A glutamate lay among the greasy side chains of a sheet, a negative charge with phenylalanine, isoleucine and leucine for company. It belonged to our target, a DUF2283 domain-containing protein from Thermococcaceae. Nobody measured binding here: every structure and outcome came from computer prediction.

Here was the target: MERSVRGIQPIDYDPVGDSLFVSVPNRKYEYSIMVGDDLILDFGRIPPGEKQTIVGFELLNASEKFGIDRHLLKNIRRLHAEITIDEKTVKLKLSLVISHRRKERERSKVLEVANLGVPPMVSSINI

And here was the starting nanobody, numbered sequentially: DVQLVESGGGLVQPGGSLRLSCAASESLLNIPRLAWYRQGPGEQRELVAVIYLNGKIGYADSVKGRFTISRDNAKNMVYLLMSNLRPEDTAVYYCNRRSYDPWGQGTQVTVSS

A model of the two together, with the target as the first chain:
């Protein structure tokens, strides 16, 4: 099967795990850290930059967090995420634009968890 | 880089059982997510089961109640116990973190009478 034809999609909702996966295009992935119970941060580089940064994330229990049926989460058209990590907290501000019955609807969620060792940084992802 | 090696496939009759193994080259405590995928003849690769570091588990509807994913952190192993196998479970099975890694060779499961 041609893996290159089916490369990693920048927004991928997985109903098996009820997880929303987001990945920056053209990134070089290196490793992941689970933060709290529901957030996985992906670290790597975004060429031409050489500094390690956040290149994606995975949000668990996404349907429950947004109060949206799983089948609608398959229809995300646009996504904006802001990830702010300071010495005490990891904060994710996530906004989704979902297409349903020819209408677009916006939903937002803020997740904040304790920082247990991730270096401080600010990252923004728009897809 | 993490290497993941699948094993345990084989030929089995309908209704039979197999346990697949995924050996990780580093501690599973550093791997927040591992999943089993399968690809049948002429089909797209599909997610079958997922296990997270915090103990959360998910299964595809087609395998719920028949397959069990588990992890053994001491052995750096993730397992897929497949019970009550059906011909439509015939596929190459792969373990992977979420397609960040190159796919391995997989392990062939063939369910045939």
């Amino acid at each position: 099967m041609e893996r290159s034809v089916r490369g990693i999609q920048p927004i991928d909702y997985d109903p098996v795990g009820d997880s929303l996966f987001v990945s920056v295009p053209n990134r070089k992935y290196e490793y992941s850290i689970m933060v709290g119970d529901d957030l996985i941060l992906d670290f790597g580089r975004i060429p031409p930059g050489e500094k390690q940064t956040i290149v994606g994330f995975e949000l668990l229990n996404a349907s429950e967090k947004f109060g949206i049926d799983r089948h609608l989460l398959k229809n995300i058209r646009r996504l904006h995420a802001e990830i702010t990590i300071d010495e005490k907290t990891v904060k994710l501000k996530l906004s989704l634009v979902i297409s349903h019955r020819r209408k677009e609807r916006e939903r937002s969620k803020v997740l904040e968890v304790a920082n247990l060792g991730v270096p401080p940084m600010v990252s923004s992802i728009n897809i | 880089d993490v290497q993941l090696v699948e094993s345990g496939g084989g030929l089995v009759q309908p209704g039979g059982s197999l346990r697949l193994s995924c050996a990780a080259s580093e501690s599973l405590l550093n791997i927040p997510r591992l999943a089993w995928y399968r690809q049948g003849p002429g089909e797209q690769r599909e997610l079958v089961a997922v296990i997270y570091l915090n103990g959360k588990i998910g299964y595809a509807d087609s395998v719920k109640g028949r397959f069990t994913i588990s992890r053994d952190n001491a052995k750096n192993m993730v397992y897929l116990l497949m019970s009550n196998l059906r011909p439509e479970d015939t596929a190459v099975y792969y373990c992977n973190r979420r397609s960040y890694d190159p796919w391995g060779q997989g392990t062939q499961v063939t369910v045939s009478s």

Each variant was built on the reference, the best design so far. As we go, changed residues are the binder's, and those they touch are the target's.

## Variant 1

We began with p.Pro32Ser + p.Lys56His. Pro32, in CDR1, rested on the target's Ser32, Ile33, Met34 and Ile40; Lys56, in CDR2, grazed Leu60 and Asn61. What this did to predicted binding was weaken it. His56 reached Gly17's backbone and Leu60, but the binder shifted and serine kept only Ile40, perhaps too little nonpolar cover.

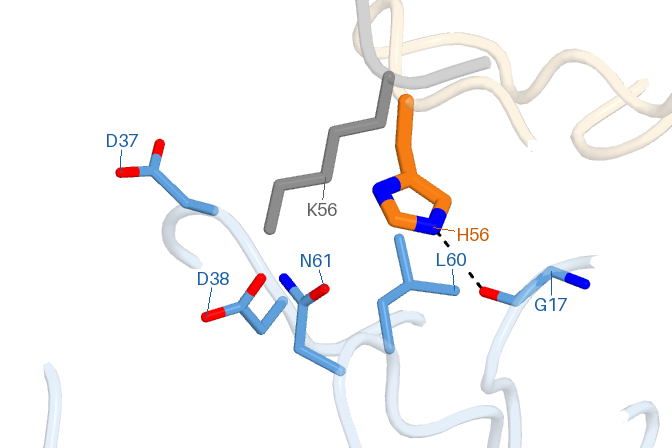
Here is p.Lys56His near Gly17 and Leu60, with old side chains gray, new ones orange and target residues blue. Only one of the repeated predictions is pictured each time, with dashes for its possible hydrogen bonds; the text goes by what most predictions agree on, which may be fewer bonds.

## Variant 2

Next came p.Tyr52Ile + p.Tyr59Arg, in CDR2. Tyr52 lay against Met34, Ile40, Glu58 and Leu60, hydrogen-bonding to that glutamate; Tyr59 brushed Val16. Predicted affinity was badly compromised. No reliable pose emerged, possibly because isoleucine lacked tyrosine's reach and hydroxyl.

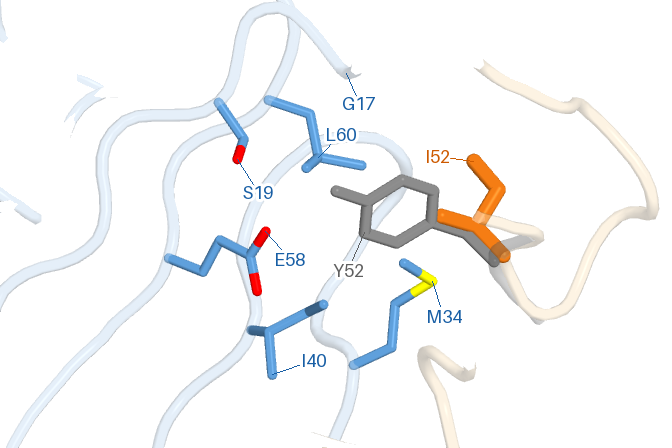
Here p.Tyr52Ile is overlaid on the earlier pose, near Ile40 and Glu58.

## Variant 3

In p.Pro32Ile + p.Arg97Trp, the proline left its hydrophobic patch, and the CDR3 arginine left Tyr29. Think of this as a large predicted downgrade. Isoleucine kept proline's partners and tryptophan added Arg3, but the binder moved and its Tyr52 lost Met34. Extra bulk may have displaced it.

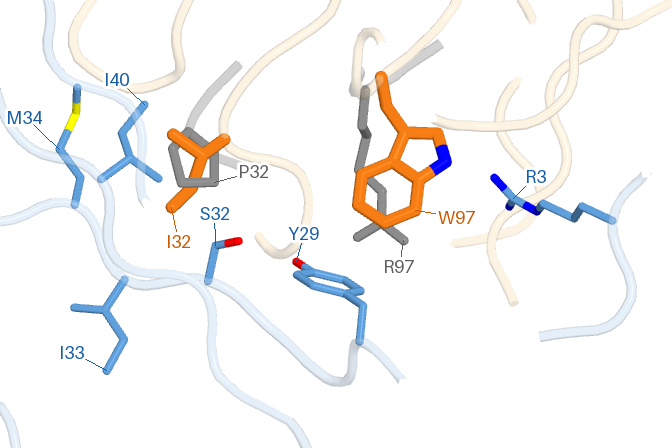
The changes p.Pro32Ile + p.Arg97Trp appear with Tyr29, Met34 and Ile40.

## Variant 4

With p.Pro32Phe + p.Ser99Asn, the same proline went, along with a CDR3 serine whose backbone bonded to Arg3. Compared with the reference, modelled affinity fell. Phenylalanine held the patch and asparagine met Gly7, but binder Tyr52 stopped packing on Met34, Ile40 and Glu58, perhaps crowded out.

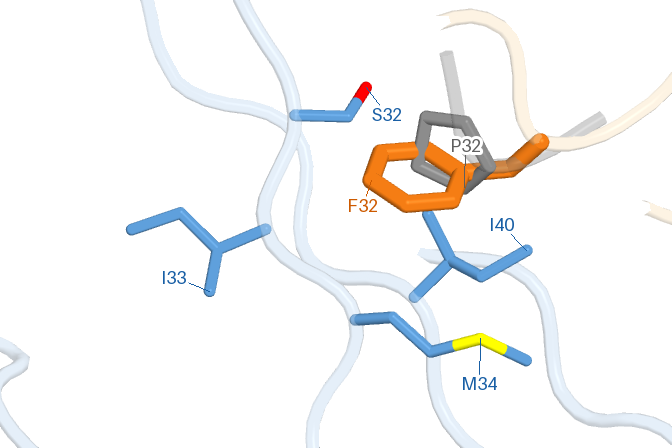
The change p.Pro32Phe faces Ser32, Ile33, Met34 and Ile40.

## Variant 5

Then came p.Arg33Trp + p.Pro102Ile. Arg33, in CDR1, formed salt bridges with Asp14 and Glu58; Pro102 had no lasting partner. Against the reference, the predicted advantage went heavily to the reference. In a shifted pose, isoleucine touched Arg3 and tryptophan hydrogen-bonded to Glu58, probably a poor substitute for positive charge.

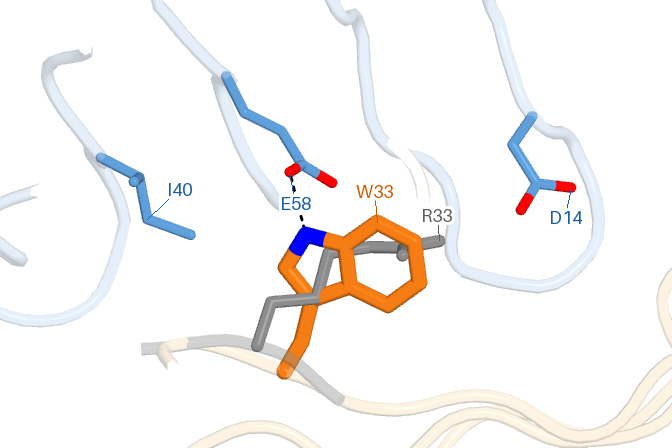
The change p.Arg33Trp appears with Asp14, Ile40 and Glu58.

## Variant 6

Consider p.Arg33Leu + p.Leu53Tyr + p.Gly58Phe. Arg33 bridged those two acids, while CDR2's Leu53 and Gly58 skimmed Met34 and Val16, respectively. These changes sharply weakened predicted binding. The placement became uncertain; unpaired acids or added bulk could have been responsible.

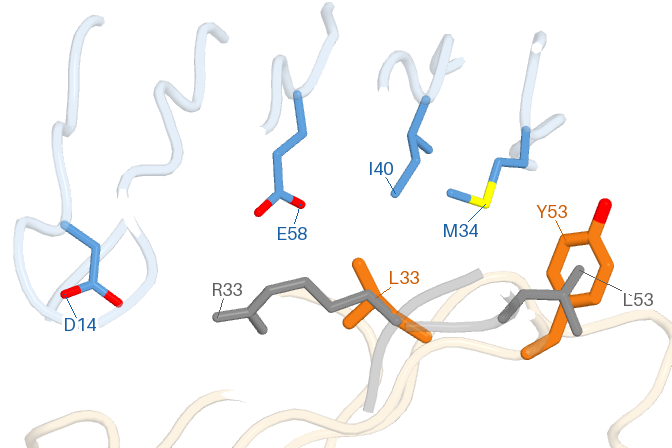
The changes p.Arg33Leu + p.Leu53Tyr appear with Asp14, Met34 and Glu58.

## Variant 7

In p.Arg33Tyr + p.Leu53Ile + p.Arg98His, both arginines had paired with Glu58, Arg98 also leaning on Phe21, and Leu53 had grazed Met34. Computed affinity was severely compromised. No dependable pose remained, plausibly because the glutamate lost both countercharges.

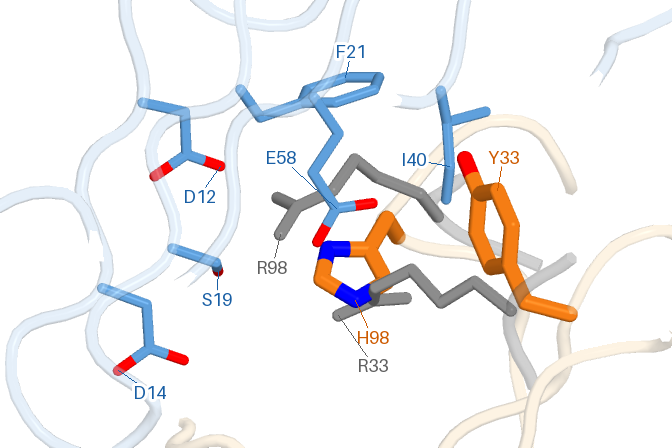
The changes p.Arg98His + p.Arg33Tyr appear with Asp14, Phe21 and Glu58.

## Variant 8

Now take p.Tyr52Arg + p.Tyr100His. Tyr52 covered the patch around Glu58; CDR3's Tyr100 touched Phe21, Arg27 and Tyr29 and hydrogen-bonded to Asp42. Think of it as a major downgrade in modelled binding. The complex was poorly defined, hinting that charge could not replace the ring at 52, though both tyrosines went together.

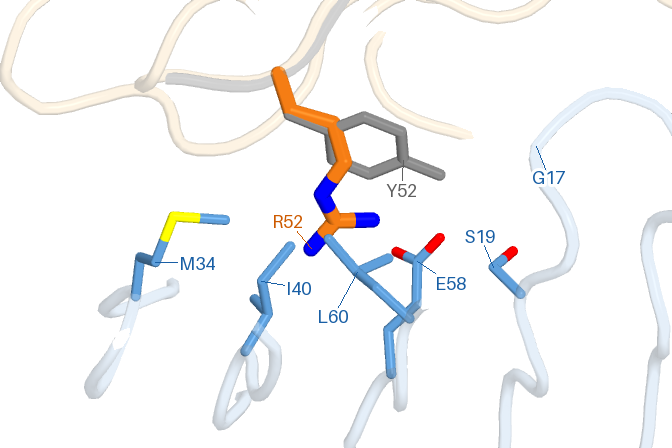
Here p.Tyr52Arg is overlaid on the earlier pose, near Glu58 and Leu60.

## Variant 9

In p.Pro32Phe + p.Asn54Thr, both original residues touched Met34, and CDR2's Asn54 also bonded to Asp37's backbone. Relative to the reference, predicted affinity dropped steeply. Threonine lost that bond, the binder shifted, and its Tyr52 left Met34 and Ile40, again suggesting crowding by phenylalanine.

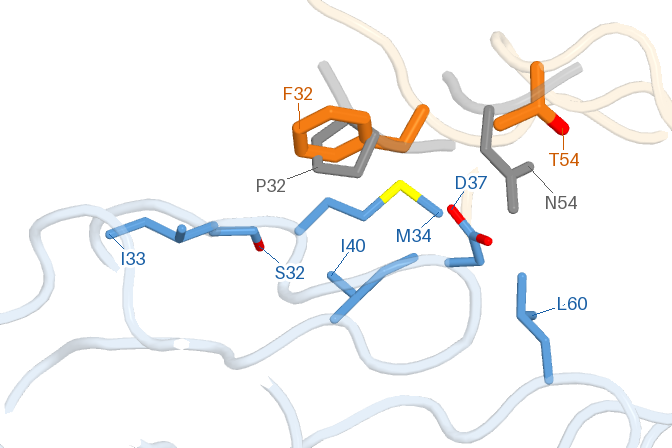
The changes p.Pro32Phe + p.Asn54Thr appear with Met34, Asp37 and Ile40.

## Variant 10

Next was p.Gly58Arg + p.Arg97Tyr. Gly58 hardly reached Val16, and Arg97 rested on Tyr29. Here the predicted advantage went to the variant, which became the reference. Arg58 lay against Gly17 and hydrogen-bonded to Asn61, while tyrosine kept Tyr29. The binder resettled, its Arg33 packing on Phe21, Ile40 and Glu58 as its Arg98 lost the Glu58 bridge. The new foothold at 58 may have helped.

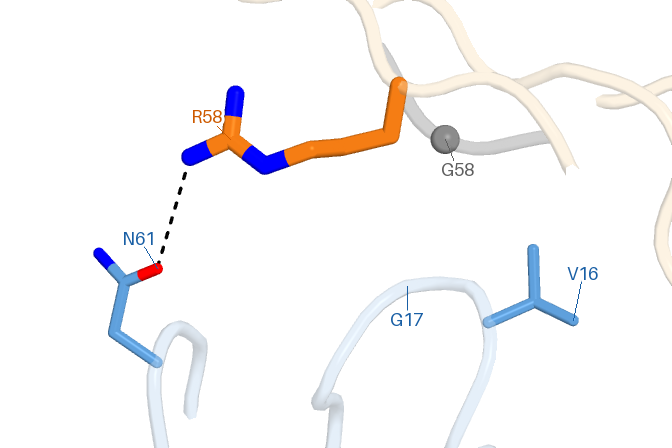
The change p.Gly58Arg appears with Val16, Gly17 and Asn61.

## Variant 11

With p.Pro32Phe + p.Arg58Gly, out went a proline now touching Ser32, Ile33 and Ile40, and the arginine holding Gly17 and Asn61. The effect was to weaken predicted binding greatly. Phenylalanine traded Ile33 for Met34, glycine only brushed Val16, and binder Arg33 lost its new packing as the pose moved. Either change could have contributed.

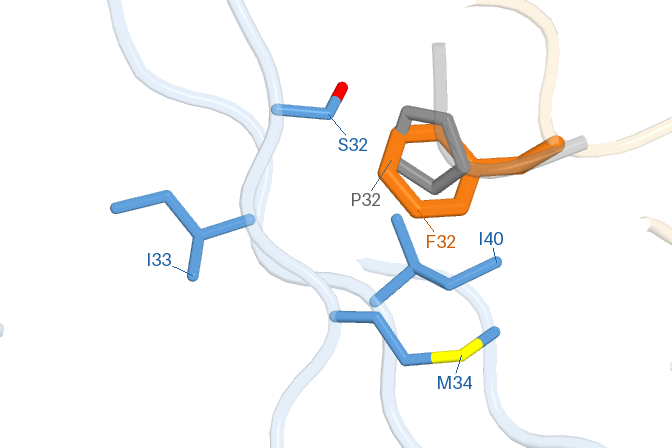
The change p.Pro32Phe appears with Ser32, Ile33, Met34 and Ile40.

## Variant 12

Then came p.Tyr100Glu + p.Asp101Pro, in CDR3. Tyr100 by now touched Ile8 and hydrogen-bonded to Arg27; Asp101 touched Val5. Predicted affinity improved, and both changes were kept. Both new residues packed on Ile8, and glutamate formed a salt bridge with Arg27. Charge pairing and a stiffer loop were plausible reasons.

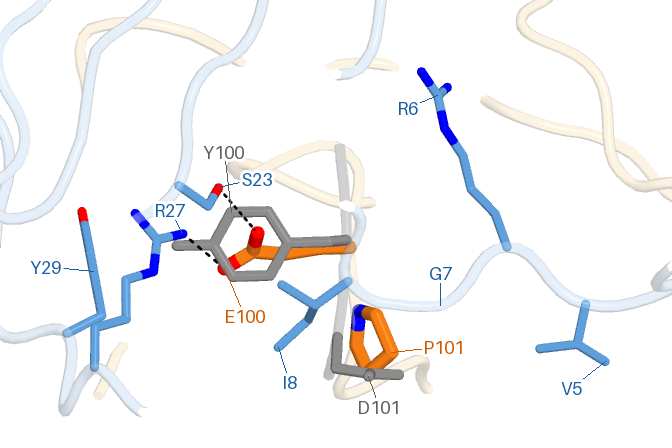
The changes p.Tyr100Glu + p.Asp101Pro appear with Val5, Ile8 and Arg27.

## Variant 13

Consider p.Tyr52Lys + p.Ser99Thr + p.Glu100Asp. Tyr52 covered its patch and bonded to Ser19 and Glu58, Ser99 touched Phe21, and Glu100 paired with Arg27. Think of this as a steep predicted downgrade. As with the earlier Tyr52 replacements, no trustworthy pose emerged, which cast suspicion on losing the ring.

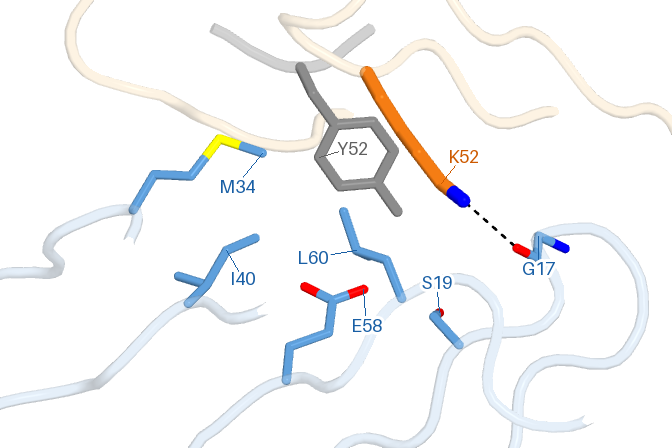
The change p.Tyr52Lys appears with Ser19, Ile40 and Glu58.

## Variant 14

In p.Pro32Gln + p.Pro101Thr, the first proline had lain across Ser32 to Met34 and Ile40, the second on Ile8. Beside the reference, this binder showed a large loss of computed affinity. Glutamine bonded to the target's Ser32 backbone but missed Met34, threonine found no steady partner, and the pose moved. Both loops may have lost useful rigidity.

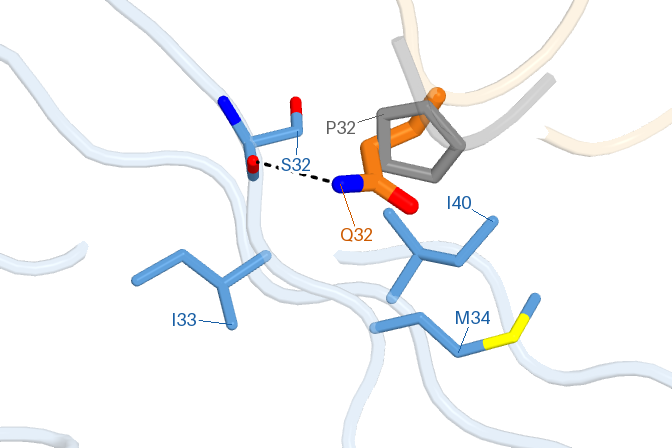
The change p.Pro32Gln appears with Ser32, Met34 and Ile40.

## Variant 15

Next came p.Ile31Leu + p.Arg58Gly + p.Tyr97Arg. CDR1's Ile31 had no stable contact, Arg58 held Gly17 and Asn61, and Tyr97 rested on Tyr29. Against the reference, the prediction was about a tie, so the reference stayed. Leucine grazed Tyr29 and Ser32, Arg97 bridged to Asp42 despite nearby Arg27, and binder Asn30 made a backbone bond with the target's Ser32. Glycine's lost contacts may have offset these gains.

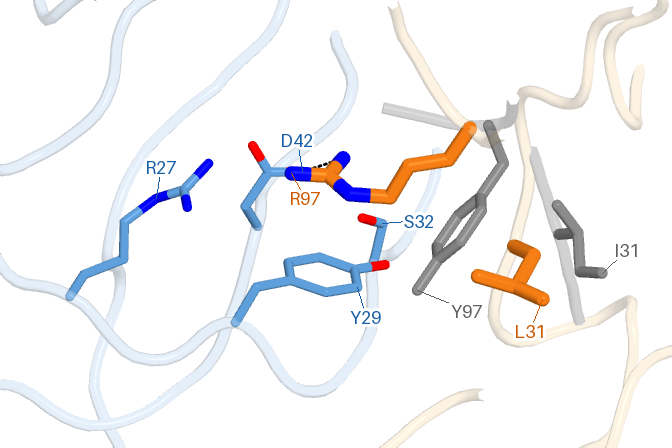
The changes p.Tyr97Arg + p.Ile31Leu appear with Arg27, Tyr29, Ser32 and Asp42.

## Variant 16

Now take p.Ile31Leu + p.Leu34Met + p.Tyr97Arg. Neither CDR1 residue steadily touched the target, while Tyr97 met Tyr29. These changes strengthened predicted binding and were carried forward. The Asp42 bridge and Asn30's backbone bond reappeared, this time with Arg58 retained. That suggested Arg58 mattered, although the binder's new Met34, without steady contacts, could have acted indirectly.

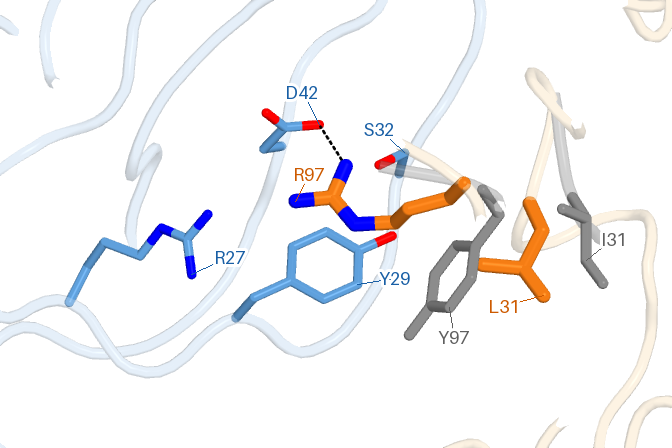
The changes p.Tyr97Arg + p.Ile31Leu appear with Arg27, Tyr29, Ser32 and Asp42.

## Variant 17

In p.Pro32Leu + p.Tyr59Asp, the proline had occupied its usual patch and the tyrosine had skimmed Val16. Modelled affinity was heavily compromised. Leucine missed Met34, aspartate made no lasting contact, and the binder shifted, losing Asn30's backbone bond. Proline's shape may have held CDR1 in register.

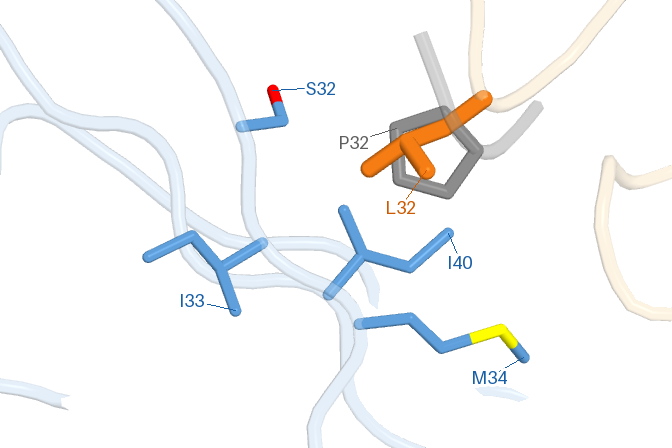
The change p.Pro32Leu appears with Ser32, Ile33, Met34 and Ile40.

## What the target wanted

The best design was variant 16: DVQLVESGGGLVQPGGSLRLSCAASESLLNLPRMAWYRQGPGEQRELVAVIYLNGKIRYADSVKGRFTISRDNAKNMVYLLMSNLRPEDTAVYYCNRRSEPPWGQGTQVTVSS

It differed from the start by p.Ile31Leu + p.Leu34Met + p.Gly58Arg + p.Tyr100Glu + p.Asp101Pro, with a confidently modelled interface and far better predicted binding.

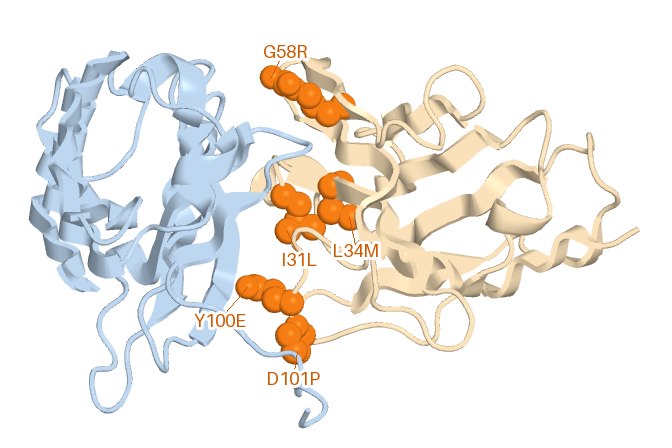
The final complex shows the target pale blue, the binder pale orange and side chains differing from the start as orange spheres.

So what did the predictions favor? At the core, they favored a compact proline at binder position 32 against Ile33, Met34 and Ile40, a tyrosine at 52 offering a ring to the hydrophobic patch and a hydroxyl to Ser19 and Glu58, and an arginine at 33 paired with Glu58.

Around that core, they favored a long, hydrogen-bonding arginine at 58 for Asn61, arginines at 97 and 98 for Asp42, and glutamate at 100 for Arg27, followed by proline.

They disfavored smaller, bulkier or polar replacements for Pro32, removing the ring at 52, and neutralizing Arg33. Since changes always came in groups, each of these preferences remained an inference.